The surface this nanobody covers is built from strands and loops of a Nudix hydrolase domain-containing protein from Bacillaceae. The strands offer a tryptophan, isoleucines and a valine, while the loops add acidic side chains, an asparagine and a tyrosine.

Target sequence: MEKWSGSAAICINEYQQVLMVRSKDADLWAVPSGGMEAEETPEQCCIREVKEETGYHVQIIKPLYIKHANINGIQVKTYYFLAQAIGASQGIQDPDQLIEEKAWKFLADILKLNHMYPEDVDLLRFLIGM

Starting nanobody: EVQLQESGGGLVQAGGSLRLSCAASGSTIRRAVVGWYRQAPGKQREVVAVIINGGSINYVDSVKGRFTISRDNAKNTVYLQMNSLKPEDTAVYYCNVLYPSRGGKQEWGKGTLVTVSS

Computed backbone of the complex, before any changes:
């Protein structure tokens, strides 16, 4: 069976904050992410999802890794990228209407947030510490 | 929030056909996993068909070659074409939308009854 595929972006600014989003349904935070559309590359998906969920344009710096998960019986593959925001946010324009807010978070805050994907915290800690 | 409304159920004789529809509102389904599930009297809900964002489709073995799942992203609608119906296909049919990029958030329709008489 082919896997559901998506992309996620880890964007770190000059203040060592990570760009994060919170869902409308719960106090759960994650980096911007979403599903690929037909004929989209993982990089194109990453850029589009950050723009939709946060309003930022980003430049992909490099691929980080591919996360594999089983979510409610569905095999999921997510391409993680290190990315850099360019310019100011143009506001959330999420067509799926799942994102309530965006914010830049320091590591201290990230460690206290409720995470939609708790397994991402160690990666964020590692990348900020670099 | 996503709301799902099934239609197209009813009573049909064995060998007949039905087309189920599931209209989604509140969010787009084109990046989601969409599917049909069914629950027969006294049984647990089971998967019938699933279509993922890349277009790959999976069917339970008992319906392969008889049922076809499809979606129309422009209409935000999922379909199940059911041909060569058998009495064991009798169940309440539910559509489901799952968003893996949101922690596996799922939404379920209210269901539509399909009764296949012998």
């Amino acid at each position: 069976m082919e896997k559901w595929s998506g992309s996620a972006a880890i964007c770190i600014n000059e203040y060592q904050q990570v760009l994060m989003v919170r869902s409308k349904d719960a106090d759960l935070w994650a980096v911007p992410s979403g599903g690929m559309e037909a004929e989209e590359t993982p990089e194109q998906c990453c850029i589009r999802e950050v723009k939709e969920e946060t309003g930022y344009h980003v430049q992909i710096i490099k691929p980080l890794y591919i996360k594999h998960a089983n979510i409610n019986g569905i095999q999921v593959k997510t391409y993680y990228f290190l990315a850099q925001a360019i310019g100011a946010s143009q506001g959330i324009q999420d067509p799926d209407q799942l994102i309530e807010e965006k914010a830049w978070k320091f590591l201290a805050d990230i460690l206290k947030l409720n995470h939609m994907y708790p397994e991402d915290v160690d990666l964020l800690r590692f990348l900020i510490g670099m | 929030e996503v709301q799902l409304q099934e239609s197209g159920g009813g009573l049909v004789q064995a060998g007949g056909s039905l087309r189920l529809s599931c209209a989604a509102s509140g969010s787009t389904i084109r990046r989601a996993v969409v599917g049909w599930y069914r629950q027969a009297p006294g049984k647990q809900r089971e998967v019938v068909a699933v279509i993922i964002n890349g277009g790959s489709i999976n069917y339970v073995d008992s319906v392969k070659g008889r049922f076809t799942i499809s979606r129309d992203n422009a209409k935000n609608t999922v379909y199940l074409q059911m041909n060569s119906l058998k009495p064991e296909d009798t169940a309440v049919y539910y559509c489901n939308v799952l968003y893996p990029s949101r922690g596996g958030k799922q939404e379920w329709g209210k269901g539509t009854l399909v009764t296949v008489s012998s």

Nothing here is measured: structures and binding effects alike are computed. Numbering runs sequentially along each chain, not by an antibody scheme. Each step modifies the baseline, the best design so far, and substitutions always refer to the binder.

We begin with N53S in CDR2, and predicted binding is much weaker. The asparagine lies against target W4 and hydrogen-bonds to the backbone of target S5 and M36. The serine variant has no reliable pose, perhaps because the shorter side chain cannot reach those partners.

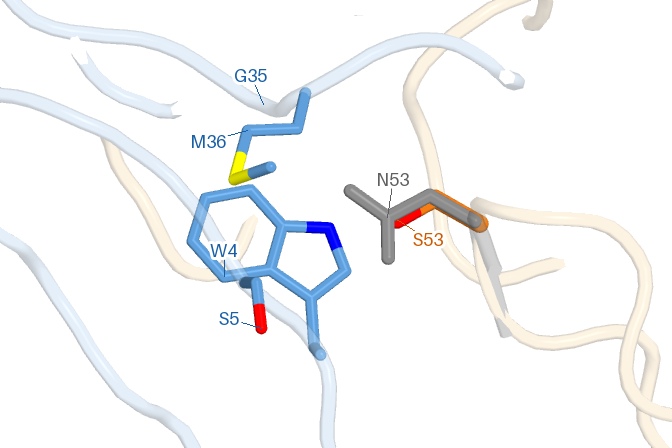
N53S near target W4, S5 and M36, with the old side chain gray, the new one orange and target residues blue. Throughout, dashed lines are the polar contacts of just the one model drawn; the text follows the consensus of the predictions, so the two can differ.

G104L, in CDR3, is expected to hurt badly. The glycine backbone hydrogen-bonds to target N72, and with leucine the binder cannot be placed confidently. A bulky side chain may crowd this part of the loop.

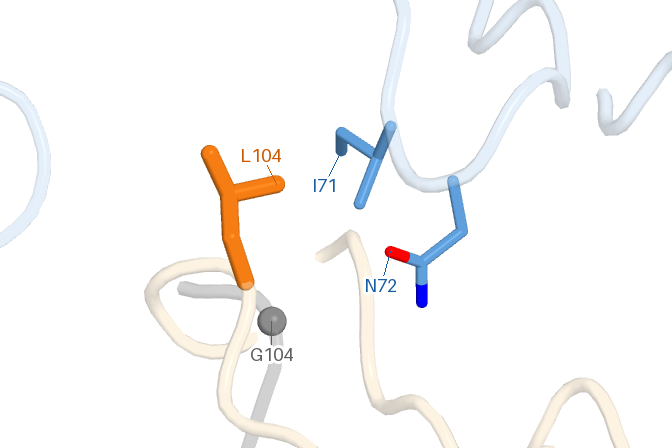
G104L beside target I71 and N72.

With R31Y in CDR1, predicted affinity falls sharply. Arginine forms salt bridges with target E37, E49, E52 and D96, although it sits near the like charge of target R48. Tyrosine cannot form these bridges, but without a dependable pose the cause stays open.

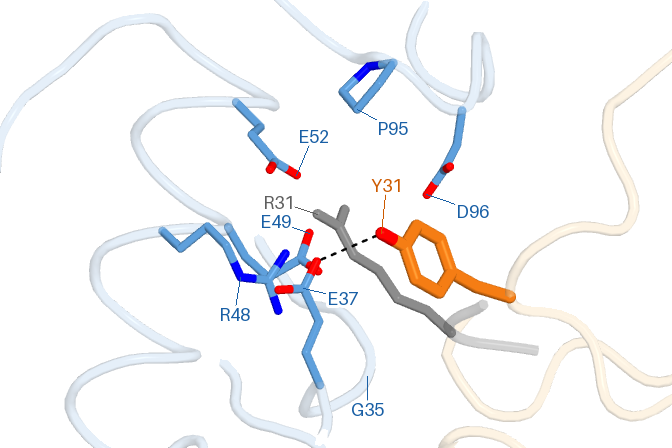
R31Y among target E37, R48, E49, E52 and D96.

R31T and S56R together come out ahead in the prediction and become the baseline. Threonine gives up the salt bridges and only grazes target D96, so arginine at 31 is not indispensable. In CDR2, R56 keeps serine's contact with target E2, adding a salt bridge to it and a hydrogen bond to the target K3 backbone. The pose shifts, binder R30 pairs with target D96, and binder G104 loses its hydrogen bond. Neither substitution can be credited alone.

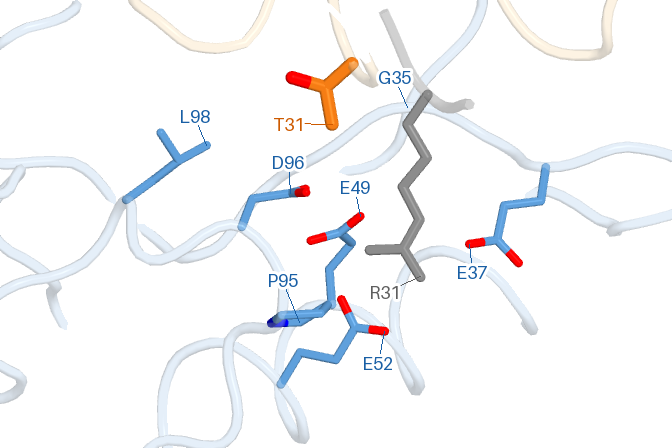
R31T with target E37, E49, E52 and D96.

G103P in CDR3 is predicted to be deleterious and is dropped. Proline rests against target M116 and Y117, but glycine's backbone hydrogen bond to Y117 disappears, and binder V33 and L98 leave target I74. The new packing apparently does not repay these losses.

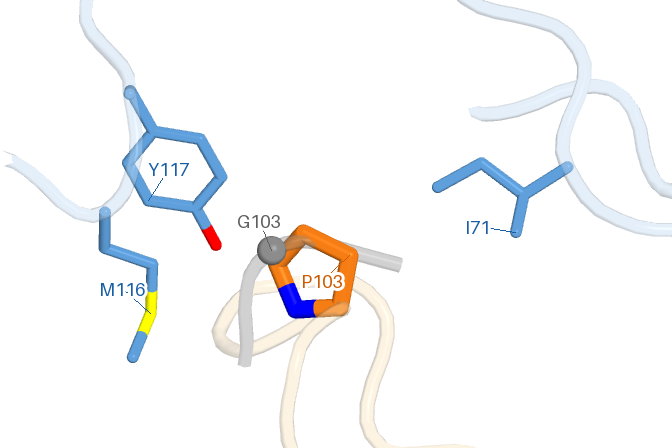
G103P near target I71, M116 and Y117.

S101Y, in the same loop, comes out far behind in the prediction. Serine sits against target W4, its backbone hydrogen-bonded to target Y117. The variant yields no trustworthy pose; the ring may be too large here.

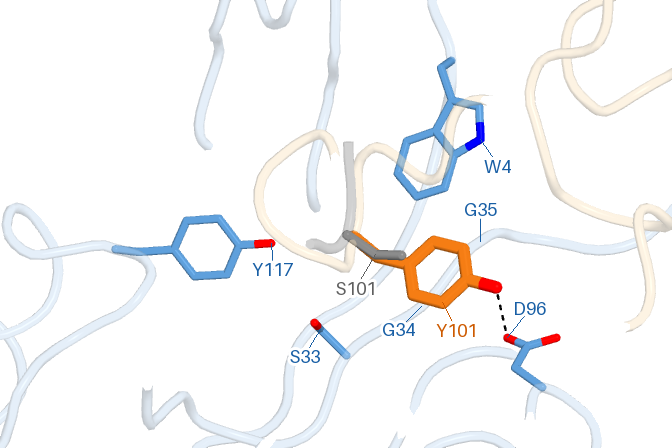
S101Y with target W4, S33, G34 and Y117.

Predicted affinity rises with N96H, at the base of CDR3, and the substitution is kept. Both side chains merely brush target N72, while binder S101 regains a contact with target G34. These small changes do not clearly explain the gain.

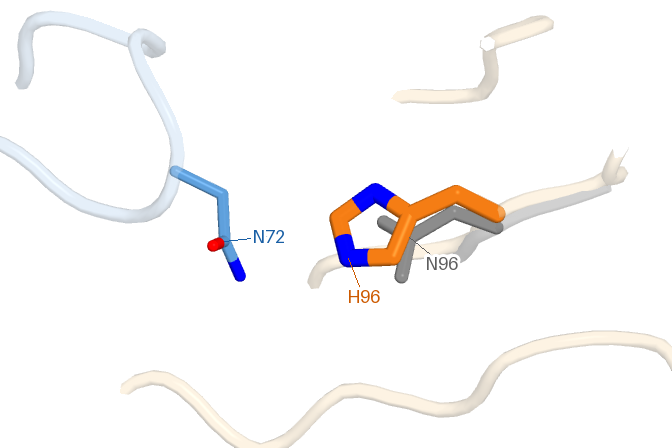
N96H beside target N72.

G104S is expected to help and joins the baseline. Glycine only skims target I71, and serine lightly touches both I71 and target Y117, so again the contacts say little. A small side chain may fit where leucine does not, though leucine was tried before the pose shifted.

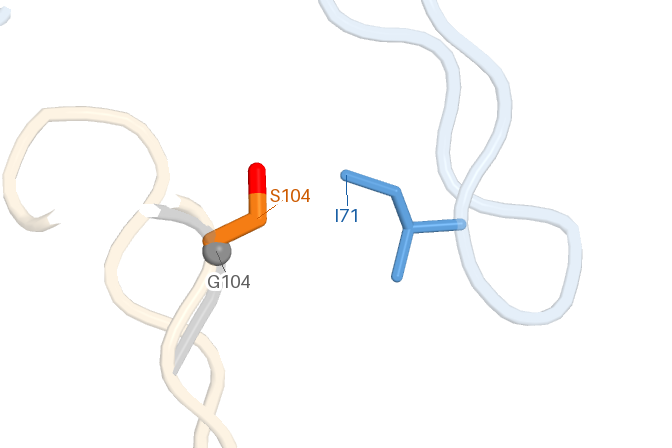
G104S next to target I71.

G103P is tried on this baseline, and predicted binding is far weaker. Proline again trades the hydrogen bond to target Y117 for packing, now against target I71, M116 and Y117. The binder shifts, separating its R30 from target D96 and its Y37 from target N72. Proline lacks a backbone NH and restricts the loop, and either could matter.

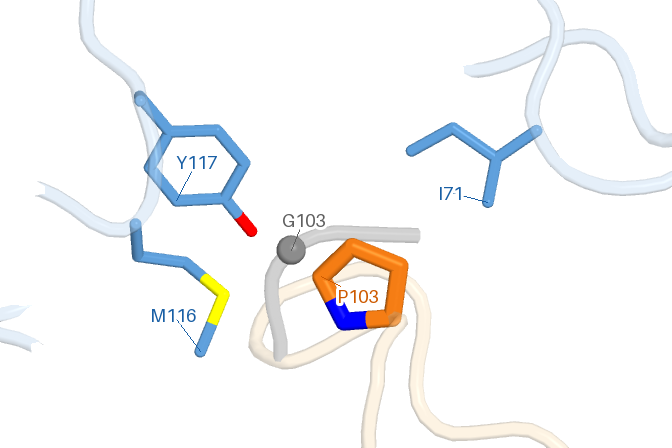
G103P with target I71, M116 and Y117.

K105N in CDR3 is predicted to be neutral, so lysine stays. Its salt bridge to target D25 is lost, as is the one from binder R102, and asparagine finds no lasting partner. These charge pairs seem to contribute little overall.

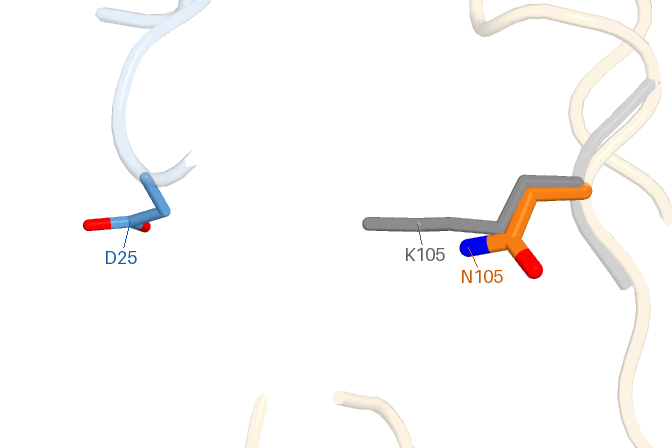
K105N near target D25.

The next step repeats S101Y, and predicted affinity falls steeply. This time there is a pose: tyrosine retains serine's contacts with target W4, G34 and Y117 and adds target S33 and L98. The contacts do not explain the loss, although accommodating the ring might cause strain.

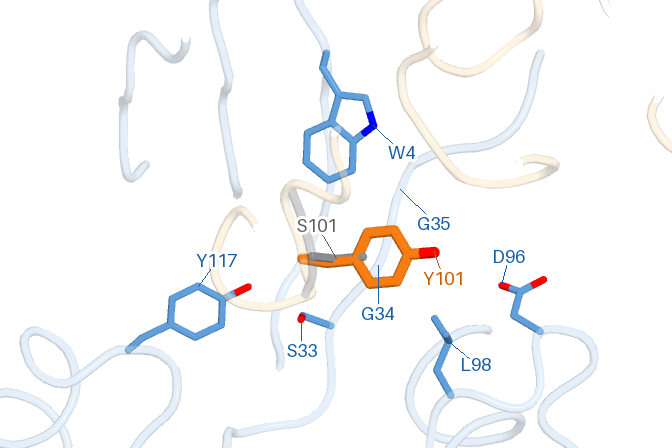
S101Y among target W4, S33, G34, L98 and Y117.

I52W in CDR2 is predicted to be strongly deleterious. Isoleucine lies along target E2 and K3, whereas tryptophan leaves the binder without a convincing placement. The indole is plausibly too bulky for this spot.

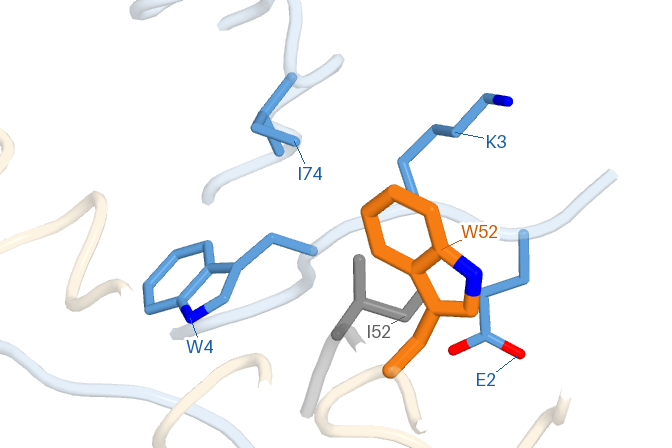
I52W near target E2, K3, W4 and I74.

With Q106Y in CDR3, predicted binding is stronger, and tyrosine is carried forward. Glutamine's hydrogen bond to target N72 gives way to packing against target I71 and N72, while binder H96 now hydrogen-bonds to N72. The ring probably helps by covering nonpolar surface while the target asparagine keeps a polar partner.

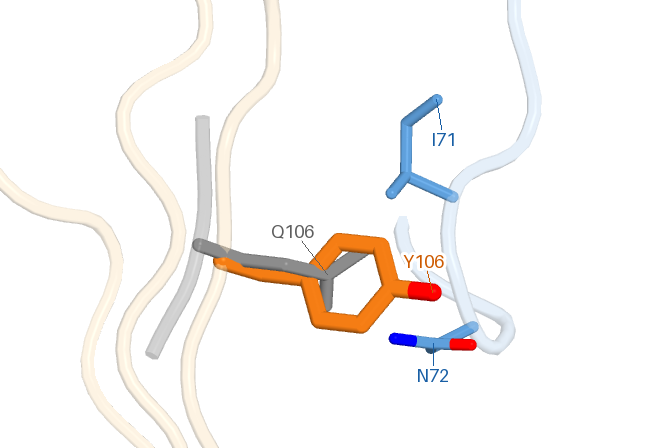
Q106Y beside target I71 and N72.

T31H leaves predicted affinity about unchanged and is not adopted. Threonine scarcely reaches target D96, and histidine makes no persistent contact. Binder R102 loses its salt bridge to target D25, again at little apparent cost.

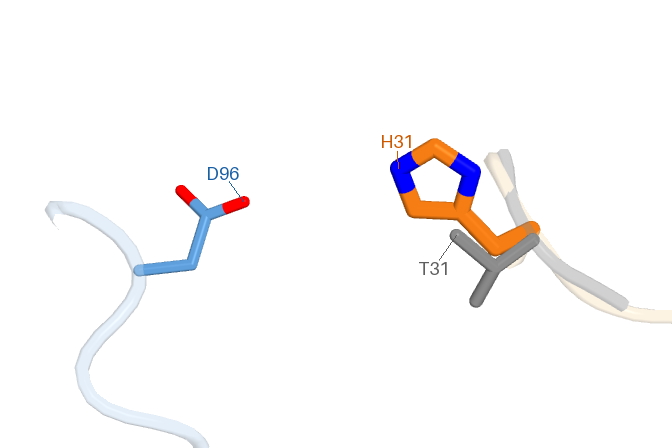
T31H near target D96.

T31N combined with N53S is expected to hurt considerably. N31 gains a hydrogen bond to target D96, while S53 still touches target W4 but loses the bonds to the backbone of target S5 and M36. Since N53S also fared badly alone, it is the likelier cause.

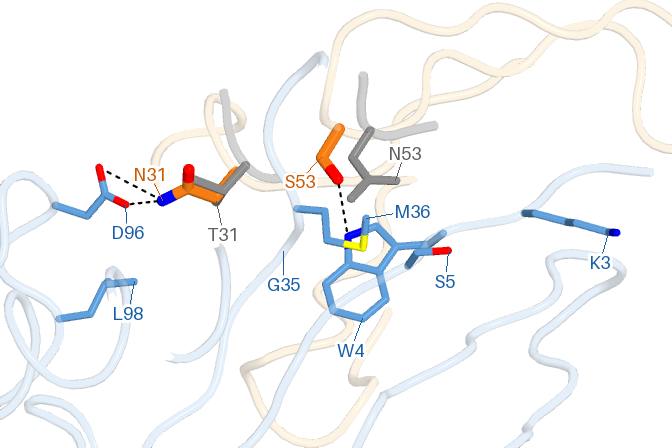
N53S and T31N with target W4, S5, M36 and D96.

G103V lands far behind in the prediction. Valine contacts target M116, but the backbone bond to target Y117 is gone, and binder S104 and Y106 lose packing against target I71 and N72 respectively. Valine has a backbone NH, so the problem it shares with proline is more likely bulk or restricted backbone geometry.

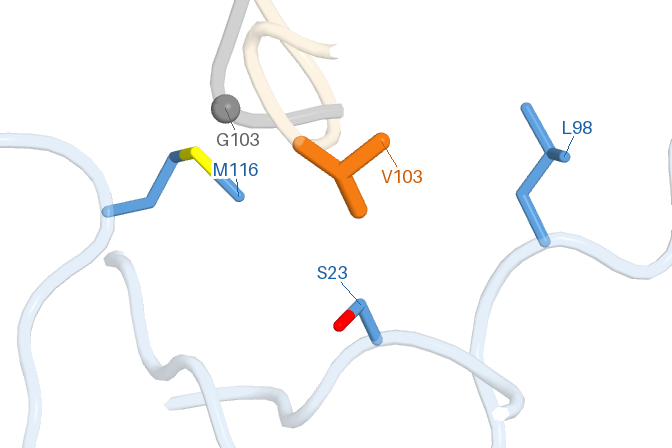
G103V near target S23, L98 and M116, with the old binder laid onto the new pose.

Pairing V33M in CDR1 with K105R makes predicted binding much weaker. Methionine touches target W4 and I74 as valine does, while arginine loses the salt bridge to target D25 and just grazes target L28. Binder V50, I52 and N58 lose contacts with target I74, K3 and E2 respectively. The longer methionine may displace CDR2, but this step does not separate the two substitutions.

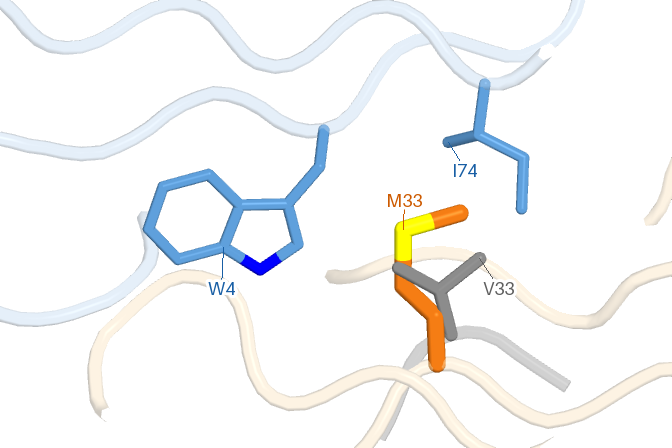
V33M between target W4 and I74.

The best design carries R31T, S56R, N96H, G104S and Q106Y, and its predicted binding is much stronger than that of the starting nanobody.

Final sequence: EVQLQESGGGLVQAGGSLRLSCAASGSTIRTAVVGWYRQAPGKQREVVAVIINGGRINYVDSVKGRFTISRDNAKNTVYLQMNSLKPEDTAVYYCHVLYPSRGSKYEWGKGTLVTVSS

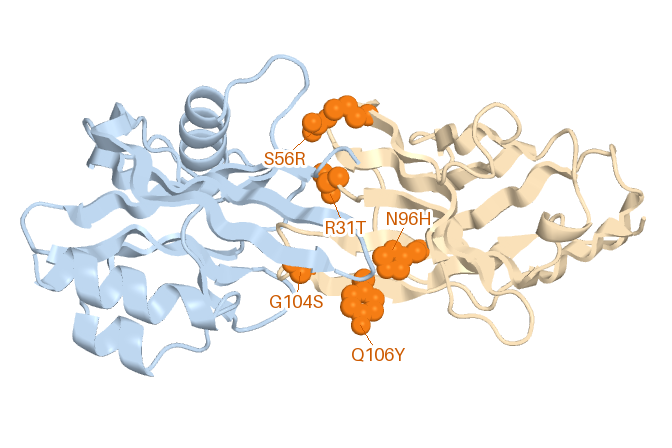
The final complex, with the target pale blue, the binder pale orange and side chains that differ from the start as orange spheres.

For this target, the predictions favor a binder that covers the nonpolar strand residues W4, I71, I74 and V76 with moderately sized side chains, here binder V33, V50, I52, L98 and P100. They also favor hydrogen bonds involving backbone: asparagine at binder position 53 reaching target S5 and M36, and a CDR3 loop held against target Y117, with serine at 101 and glycine at 103.

Around target I71 and N72, the preferred binder residues are histidine at 96, serine at 104 and tyrosine at 106. Arginine at 56, facing target E2, is favored in combination with threonine at 31, whereas salt bridges to target D25 appear dispensable. The predictions argue against shortening residue 53, placing proline or valine at 103, putting large rings at 52 or 101 and, at least in the starting design, using tyrosine at 31 or leucine at 104.